Client: The target is an ABM domain-containing protein from bacteria. Its site mixes acidic side chains, hydrophobic patches and exposed backbone, so a binder has to cover the greasy parts while replacing the water around the polar ones. Which side chains suit that job?

The target sequence is: MIVLTGILRCATQAEADIVRRLLPEHTRLTHAETGCLAFEVTVTDDPLIWRVEEQFSDRETFAAHQQRTRASAWGEATRAIVREYEITEVNAE

The starting design, a 91-residue minibinder, is: DAAAALAALSPKERREYKRDLAGALKYLAREMRKQGYSKREIRKAKKKIRRLYAMLLQKYPPKEVARIVNKFLRAALKGNVTTLKKGNPFQ

Predicted starting complex, target first:
């Protein structure tokens, strides 16, 4: 099981507007991935800071998610947005 | 969202959710106390598990959420945790 927690740190309101606009479809597509157990991105009290919380079945399914995300409209539009993540593997099996 | 998923539970599902969550939190707290964690650390871990439960309800029924969370807790409390520390620029 892969657990990702952290934030998207937008530098400008324009970057935050990109997140707000593209997040619904990215969330829908991510939830449709068989390996996605949980995925949520939510704005904090600071409108430029977005909390990121994710869980995936294993390294393989997480890598598949990263590959799809990189090629997606979300991945292209948000590429410059700073990410401050911690990624943890919990070996349940 | 996670709040909407909780609000959408049927009365039966809500009873299952509350029972299963309480059991998971009790197990977590007991095992963390045995391992010498502080009350503050235990409280923070409980908050994380409540949040995880709510997020999983967006995709799974309460019975399946209980199974996923219990499996996660058993692995994490056995120390089967590795920090990879790599950011994901495309999450």
């Amino acid at each position: 099981m892969i657990v990702l927690t952290g934030i998207l740190r937008c530098a400008t309101q324009a970057e935050a507007d990109i997140v707000r606009r593209l997040l619904p479809e990215h969330t829908r597509l991510t939830h449709a991935e068989t390996g996605c157990l949980a995925f949520e991105v939510t704005v904090t009290d600071d409108p430029l800071i977005w909390r990121v919380e994710e869980q995936f079945s294993d390294r393989e399914t997480f890598a598949a998610h990263q590959q799809r995300t990189r090629a997606s409209a979300w991945g292209e539009a948000t590429r410059a947005i700073v990410r401050e993540y911690e990624i943890t593997e919990v070996n349940a099996e | 969202d996670a709040a909407a998923a909780l609000a959408a539970l049927s009365p039966k599902e809500r009873r299952e959710y509350k029972r299963d969550l309480a059991g998971a939190l009790k197990y977590l707290a007991r095992e963390m106390r045995k391992q010498g964690y502080s009350k503050r650390e235990i409280r923070k871990a409980k908050k994380k598990i409540r949040r995880l439960y709510a997020m999983l309800l967006q995709k799974y029924p309460p019975k399946e959420v209980a199974r996923i969370v219990n499996k996660f807790l058993r692995a994490a409390l056995k120390g089967n945790v590795t920090t990879l520390k790599k950011g994901n620029p495309f999450q």

Consultant: Every structure and outcome here reflects a computed picture of the interface, and none is a laboratory measurement. Each variant is compared with the working design, meaning the best so far, and every substitution is in the binder.

Client: Binder Y60, in a loop, rests against target L37. How does Y to F at position 60 compare with the starting design in affinity?

Consultant: It is predicted to outperform it, and becomes the working design. F60 keeps the contact with target L37. Only the hydroxyl is gone, so a less polar ring probably suits this hydrophobic neighbour better.

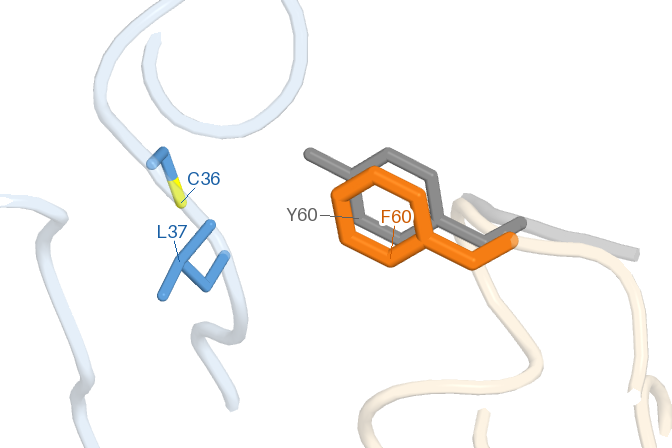
Y to F at position 60, with the old side chain gray, the new one orange, and target C36 and L37 blue. The close-ups each come from a single predicted structure, whose polar contacts are dashed; a bond that most other predictions lack is treated as absent in the text.

Client: Binder K48, in helix 3, has no lasting contact with the target. Does K to F at position 48 bring stronger binding?

Consultant: Yes, stronger binding is predicted, and the substitution is carried forward. F48 reaches target V3, and binder M55 gains contact with target F39. The ring likely helps by covering hydrophobic surface that the lysine leaves unused.

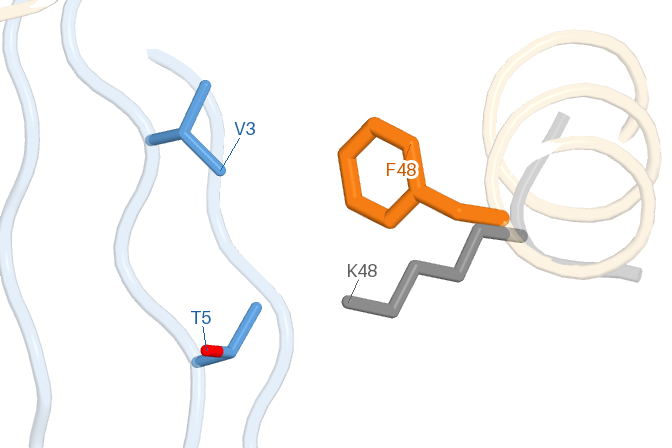
K to F at position 48, with target V3 and T5.

Client: Binder T82, in the strand, makes a backbone hydrogen bond with the backbone of target E89. Does T to L at position 82 improve affinity?

Consultant: No, predicted affinity drops sharply, so T82 stays. The variant has no reliable modelled placement, which leaves no new contacts to interpret. A backbone bond alone doesn't explain why the side chain matters so much.

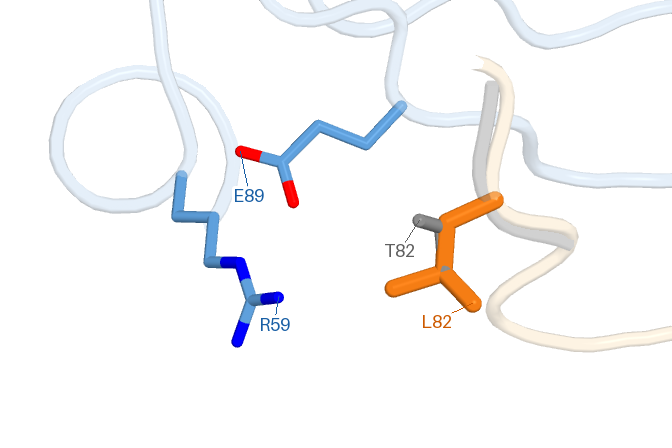
T to L at position 82, with target R59 and E89.

Client: Further along the strand, binder L84 touches target R59, I87 and E89 and pairs with the I87 backbone. How does L to W at position 84 compare with the working design?

Consultant: It falls short in predicted affinity. W84 keeps the pairing and touches target I87 and E89, but not R59. Binder T83 gains contacts with target E86 and T88, while binder K85 loses its packing and backbone bond with target I87. The bulky ring may shift the neighbouring strand.

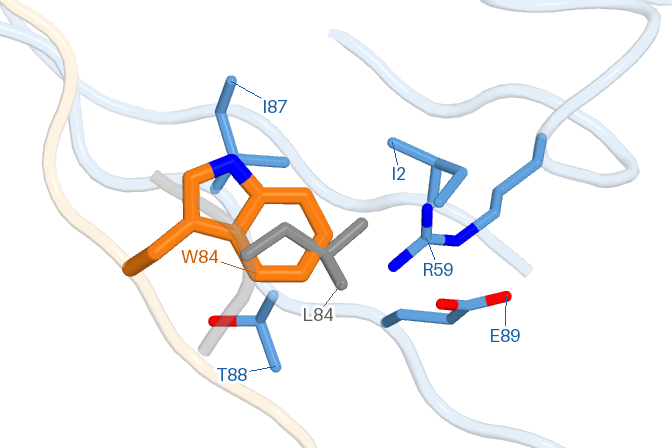
L to W at position 84, with target R59, I87, T88 and E89.

Client: Back at binder T82 and its backbone bond to target E89, does T to S at position 82 strengthen binding?

Consultant: No, modelled binding weakens. S82 keeps that bond, and the backbone of binder A2 gains one to target E40, so the contacts don't account for the loss. Threonine's greater preference for strands may contribute.

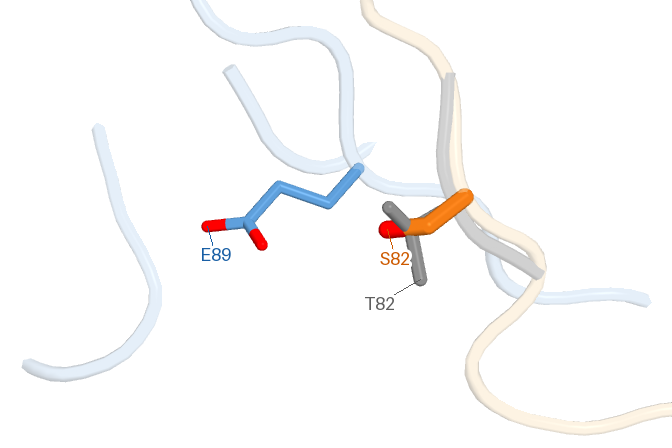
T to S at position 82, with target E89.

Client: Take T to K at position 82 with F to Y at position 90. Binder T82 pairs with target E89, and binder F90, in the tail loop, lies against target R83. Does affinity improve?

Consultant: No, predicted affinity is steady, and neither substitution is kept. K82 retains the backbone bond but brings its positive charge near target R59, while Y90 only grazes target Q66, R70 and R83. Both could be neutral, or their effects could cancel.

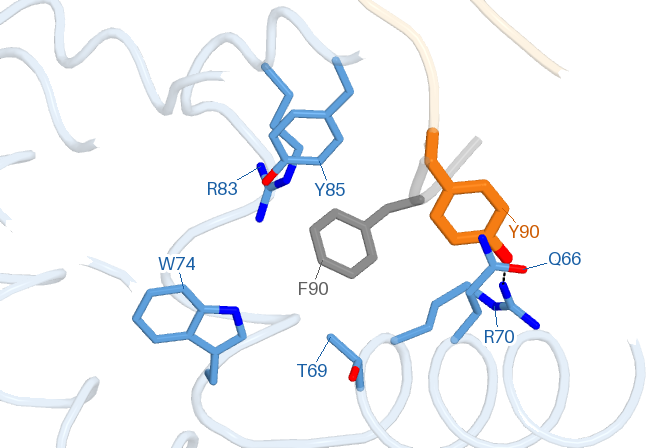
F to Y at position 90, with target Q66, R70, R83 and Y85.

Client: Binder R51, in helix 3, forms salt bridges with target E40 and E53, and binder G87, in the tail, pairs with the backbone of target Y85. How does R to H at position 51 with G to R at position 87 compare?

Consultant: It is predicted to fall far short of the working design, with no dependable bound arrangement. A shorter, mostly neutral histidine may forfeit the salt bridges, or arginine may crowd the tail. This variant can't separate the two.

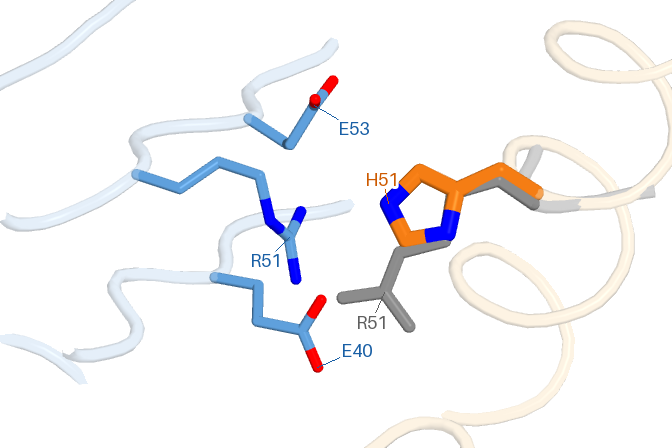
R to H at binder position 51, with target E40, R51 and E53.

Client: Binder L84 sits against target R59, I87 and E89, and binder G87 bonds to target Y85. Does L to V at position 84 with G to Q at position 87 bring stronger binding?

Consultant: No, computed binding weakens greatly. V84 keeps only its backbone bond to target I87, and Q87 trades the Y85 bond for contact with target E84. Binder K85 loses hold of target I87, and binder K59 loses its bond to target E33, despite some new packing nearby. Loosened strand pairing is a plausible cause, with either substitution possibly contributing.

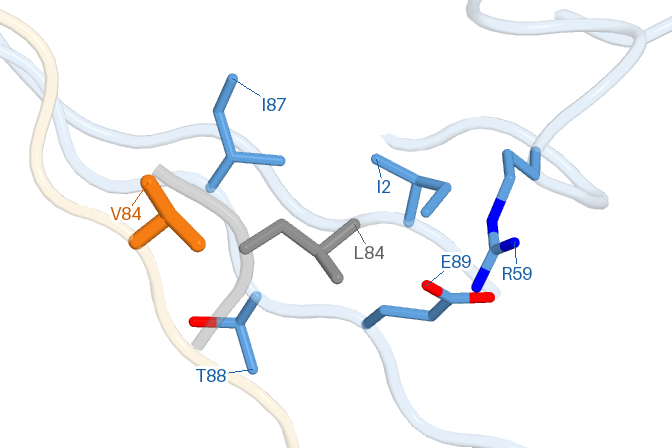
L to V at position 84, with target R59, I87, T88 and E89.

Client: Binder L52, in helix 3, touches target Q55, and binder K71, in helix 4, touches target A92. Does L to Y at position 52 with K to E at position 71 improve affinity?

Consultant: No, affinity is expected to drop. Both contacts persist, and Y52 adds a hydrogen bond to target Q55. The larger ring may fit less well, or the glutamate may be unwelcome near the target's acidic end, but the contacts don't settle it.

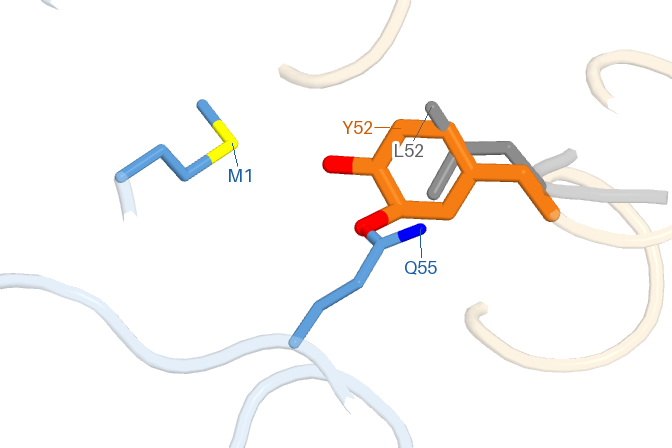
L to Y at position 52, with target M1 and Q55.

Client: How does T to H at position 82 compare, where the binder's threonine pairs with the backbone of target E89?

Consultant: Its predicted affinity falls short of the working design's, although H82 makes the same backbone bond. Leucine, serine and histidine all lack threonine's branch next to the backbone, which may help hold the strand extended. That inference is tentative, because lysine also lacks it and is tolerated alongside binder Y90.

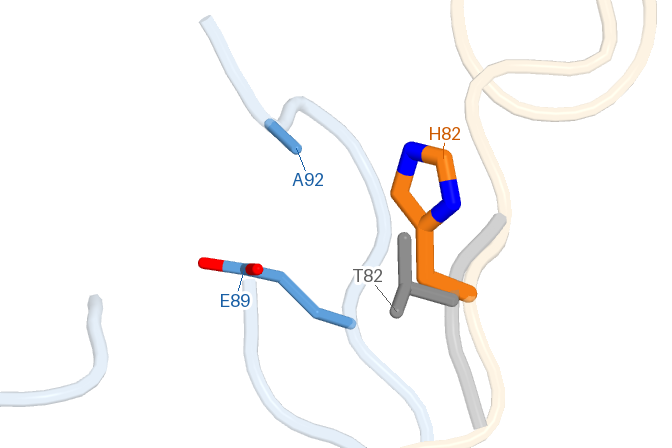
T to H at position 82, with target E89 and A92.

Client: Binder G87 meets target Y85 backbone to backbone. Does G to S at position 87, alone, give stronger binding?

Consultant: No, predicted binding matches the working design, so G87 stays. S87 preserves the bond to target Y85. There seems to be room for a small side chain, though that says little about arginine or glutamine.

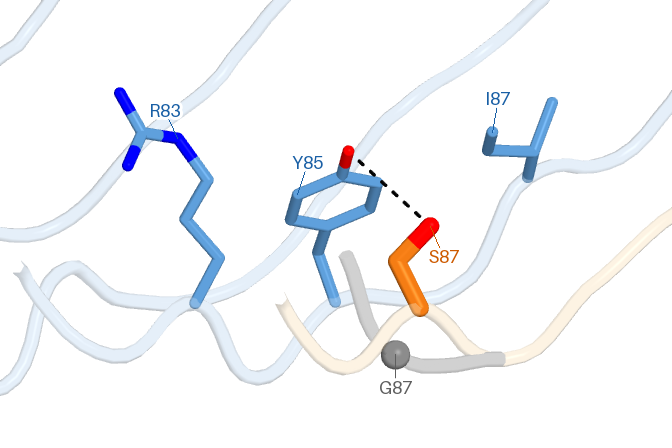
G to S at position 87, with target R83, Y85 and I87.

Client: Binder F60 leans on target L37. Does F to Y at position 60 improve affinity?

Consultant: No, computed affinity drops, and F60 stays. Y60 still touches target L37, and binder N80 gains packing against target N91. This agrees with the opposite substitution earlier, suggesting that the hydroxyl carries a cost beside that leucine.

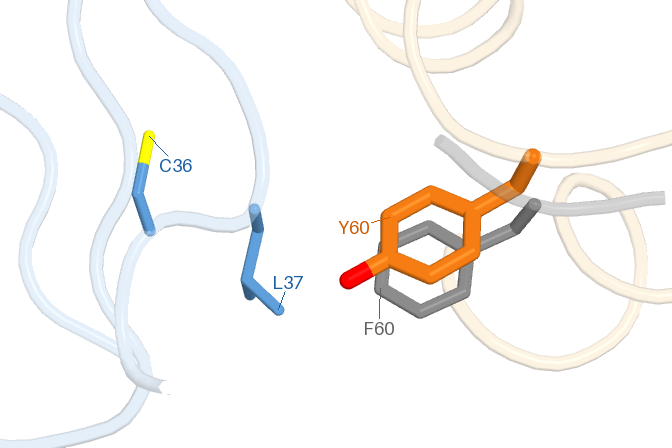
F to Y at position 60, with target C36 and L37.

Client: Binder D1, at the chain's start, only brushes target E40, while binder M55, in helix 3, contacts target A38, F39 and E53. How does D to S at position 1 with M to R at position 55 compare?

Consultant: It outperforms the working design in predicted affinity, and both substitutions are kept. R55 forms a salt bridge with target E53, hydrogen bonds to Q55 and lies against E40. S1 remains marginal, but the binder's A2 backbone bonds to target E40, and binder K59 gains packing against target H31. Binder R51 loses its salt bridges and sits near the target's own R51. Arginine at 55 plausibly suits the acidic patch, though removing the negative D1 may also help.

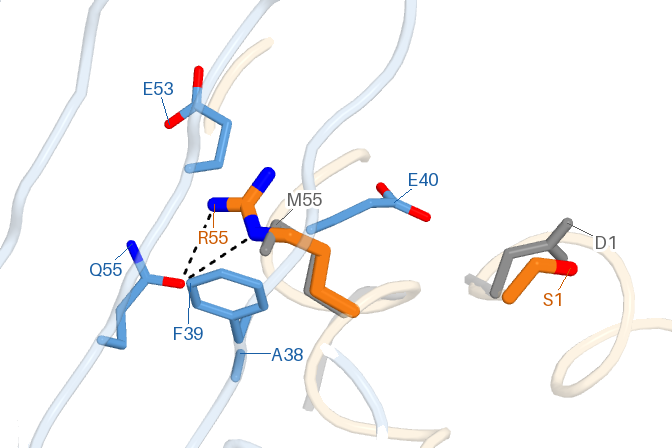
M to R at position 55 and D to S at position 1, with target A38, F39, E40, E53 and Q55.

Client: In the strand, binder L84 now touches target I87 and E89, and binder K86 touches target E86. Does L to V at position 84 with K to R at position 86 strengthen binding?

Consultant: No, binding is predicted to weaken. V84 keeps its backbone bond and contacts target I87, T88 and E89, and R86 gains a salt bridge with target E86. Binder K59 loses its packing against target H31. Both variants containing V84 fare worse, hinting that leucine's reach matters, but neither isolates it.

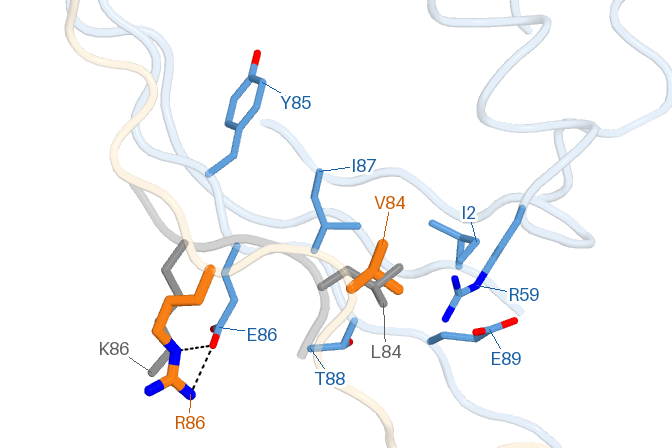
L to V at position 84 and K to R at position 86, with target E86, I87, T88 and E89.

Client: Binder K59, in helix 3, hydrogen bonds to the backbone of target H31, E33 and C36. Binder K85 pairs with and rests against target I87. Does K to L at position 59 with K to Y at position 85 improve affinity?

Consultant: No, predicted affinity drops steeply, and the binder can't be placed with confidence. Leucine's side chain cannot donate hydrogen bonds, which makes position 59 a likely cause, though Y85 may share the responsibility.

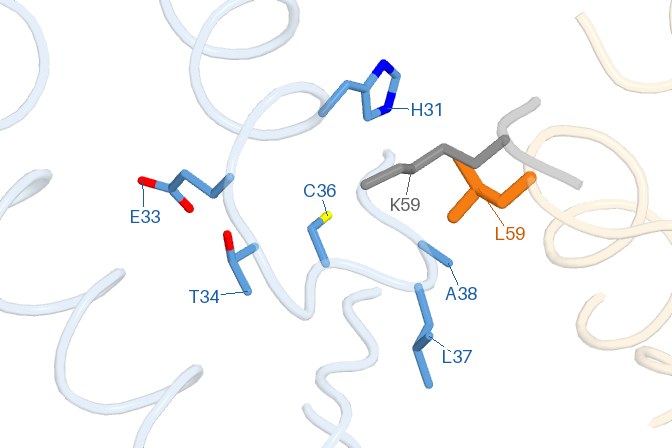
K to L at position 59, with target H31, E33, C36 and L37.

Client: Binder L52 sits against target Q55. How does L to S at position 52 compare with the working design?

Consultant: It falls far short in modelled affinity. S52 hydrogen bonds to target Q55, but binder R55 loses its own bond there, and binder F72 and P89 lose contact with target V3 and R83, respectively. Leucine's nonpolar shape probably helps seat the helix. As in the Y52 variant, a new hydrogen bond brings no net gain.

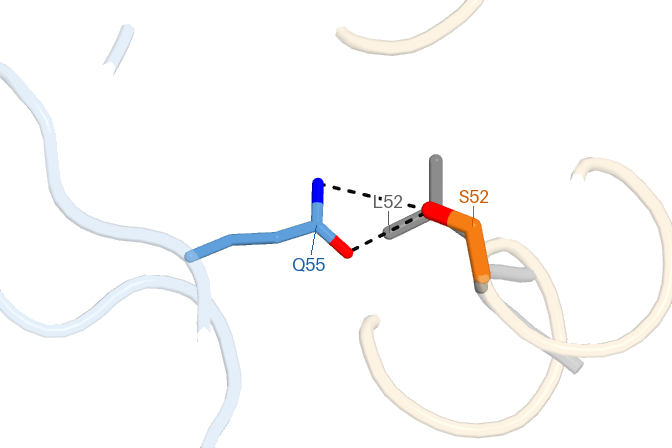
L to S at position 52, with target Q55.

Client: Binder L56, also in helix 3, covers target L37 and A38. Does L to V at position 56 bring stronger binding?

Consultant: No, weaker binding is expected. V56 scarcely reaches either residue, although binder Q58 gains contact with target H31. Valine is still hydrophobic, but appears too short to fill the space.

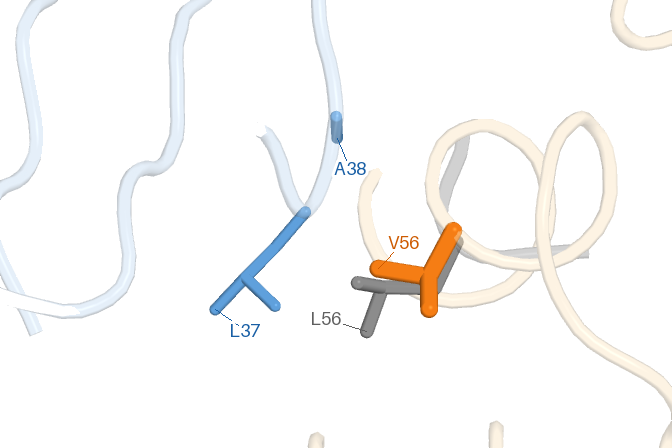
L to V at position 56, with target L37 and A38.

Client: Binder K59 lies against target H31 and bonds to the backbone of H31, E33 and C36. Does K to M at position 59, alone, improve affinity?

Consultant: No, predicted affinity drops greatly, and no trustworthy complex emerges. Methionine has a similar length but lacks the charged amino group. The likely requirement is therefore a donor for the target's backbone carbonyls, which also fits the L59 variant.

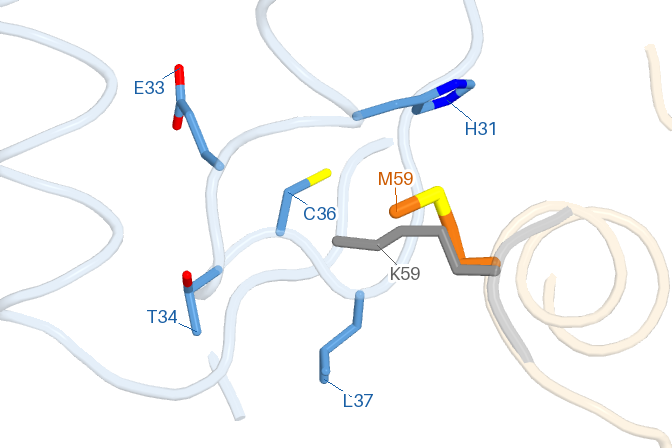
K to M at position 59, laid onto the earlier design's pose, with target H31, E33 and C36.

Client: Binder K85 contacts target I87 through both packing and a backbone bond, and binder P89, in the tail, touches target R83 and Y85. How does K to G at position 85 with P to I at position 89 compare?

Consultant: It is predicted to outperform the working design, and both substitutions are kept. G85 retains the backbone bond, and I89 settles against target Y85 and I87. Binder N88 bonds to the backbone of target R83, and binder F90 and Q91 gain contact with target G75 and L4, while binder K59 loses packing against target H31. The tail seems better seated, but neither substitution can take the credit alone.

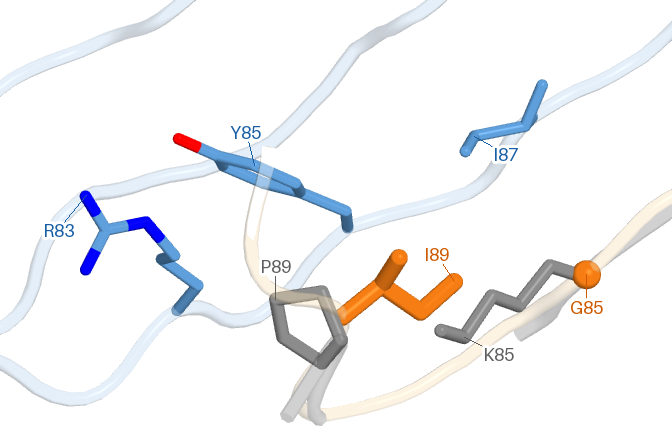
P to I at position 89 and K to G at position 85, with target R83, Y85 and I87.

Client: Which design is best overall?

Consultant: That last variant, which differs from the start by S1, F48, R55, F60, G85 and I89. Its predicted binding is far better than the starting design's, and its interface is modelled with confidence.

Its sequence is: SAAAALAALSPKERREYKRDLAGALKYLAREMRKQGYSKREIRKAKKFIRRLYARLLQKFPPKEVARIVNKFLRAALKGNVTTLGKGNIFQ

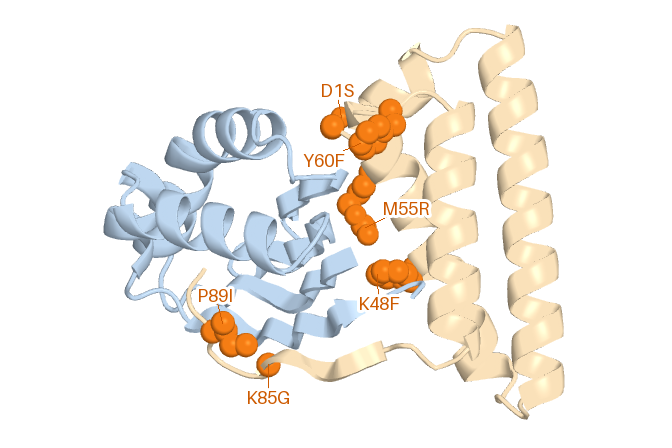
The whole final complex, with the target pale blue, the binder pale orange and side chains that differ from the start as orange spheres.

Client: What does this target want from a binder?

Consultant: Around binder helix 3, the predictions favor lysine at 59 for the backbone of target H31, E33 and C36, supported by well-fitting nonpolar side chains. These are phenylalanine at 48 for target V3, leucine at 52 for target Q55, and leucine at 56 and phenylalanine at 60 for target L37. They also favor positive charge facing target E53, which forms salt bridges with both binder R51 and R55 in the final model, though neither arginine's effect is isolated.

Along the binder's strand and tail, they favor preserving backbone pairing with the target stretch from Y85 to N91, with threonine at 82, leucine at 84, glycine or serine at 87, and glycine at 85 together with isoleucine at 89.

They argue against a nonpolar residue at binder position 59, shorter side chains at 52 and 56, tyrosine at 60, tryptophan at 84, and leucine, serine or histidine at 82. Above all, they favor keeping the backbone bonds and close packing intact, since an added hydrogen bond or salt bridge does not reliably make up for disturbing them.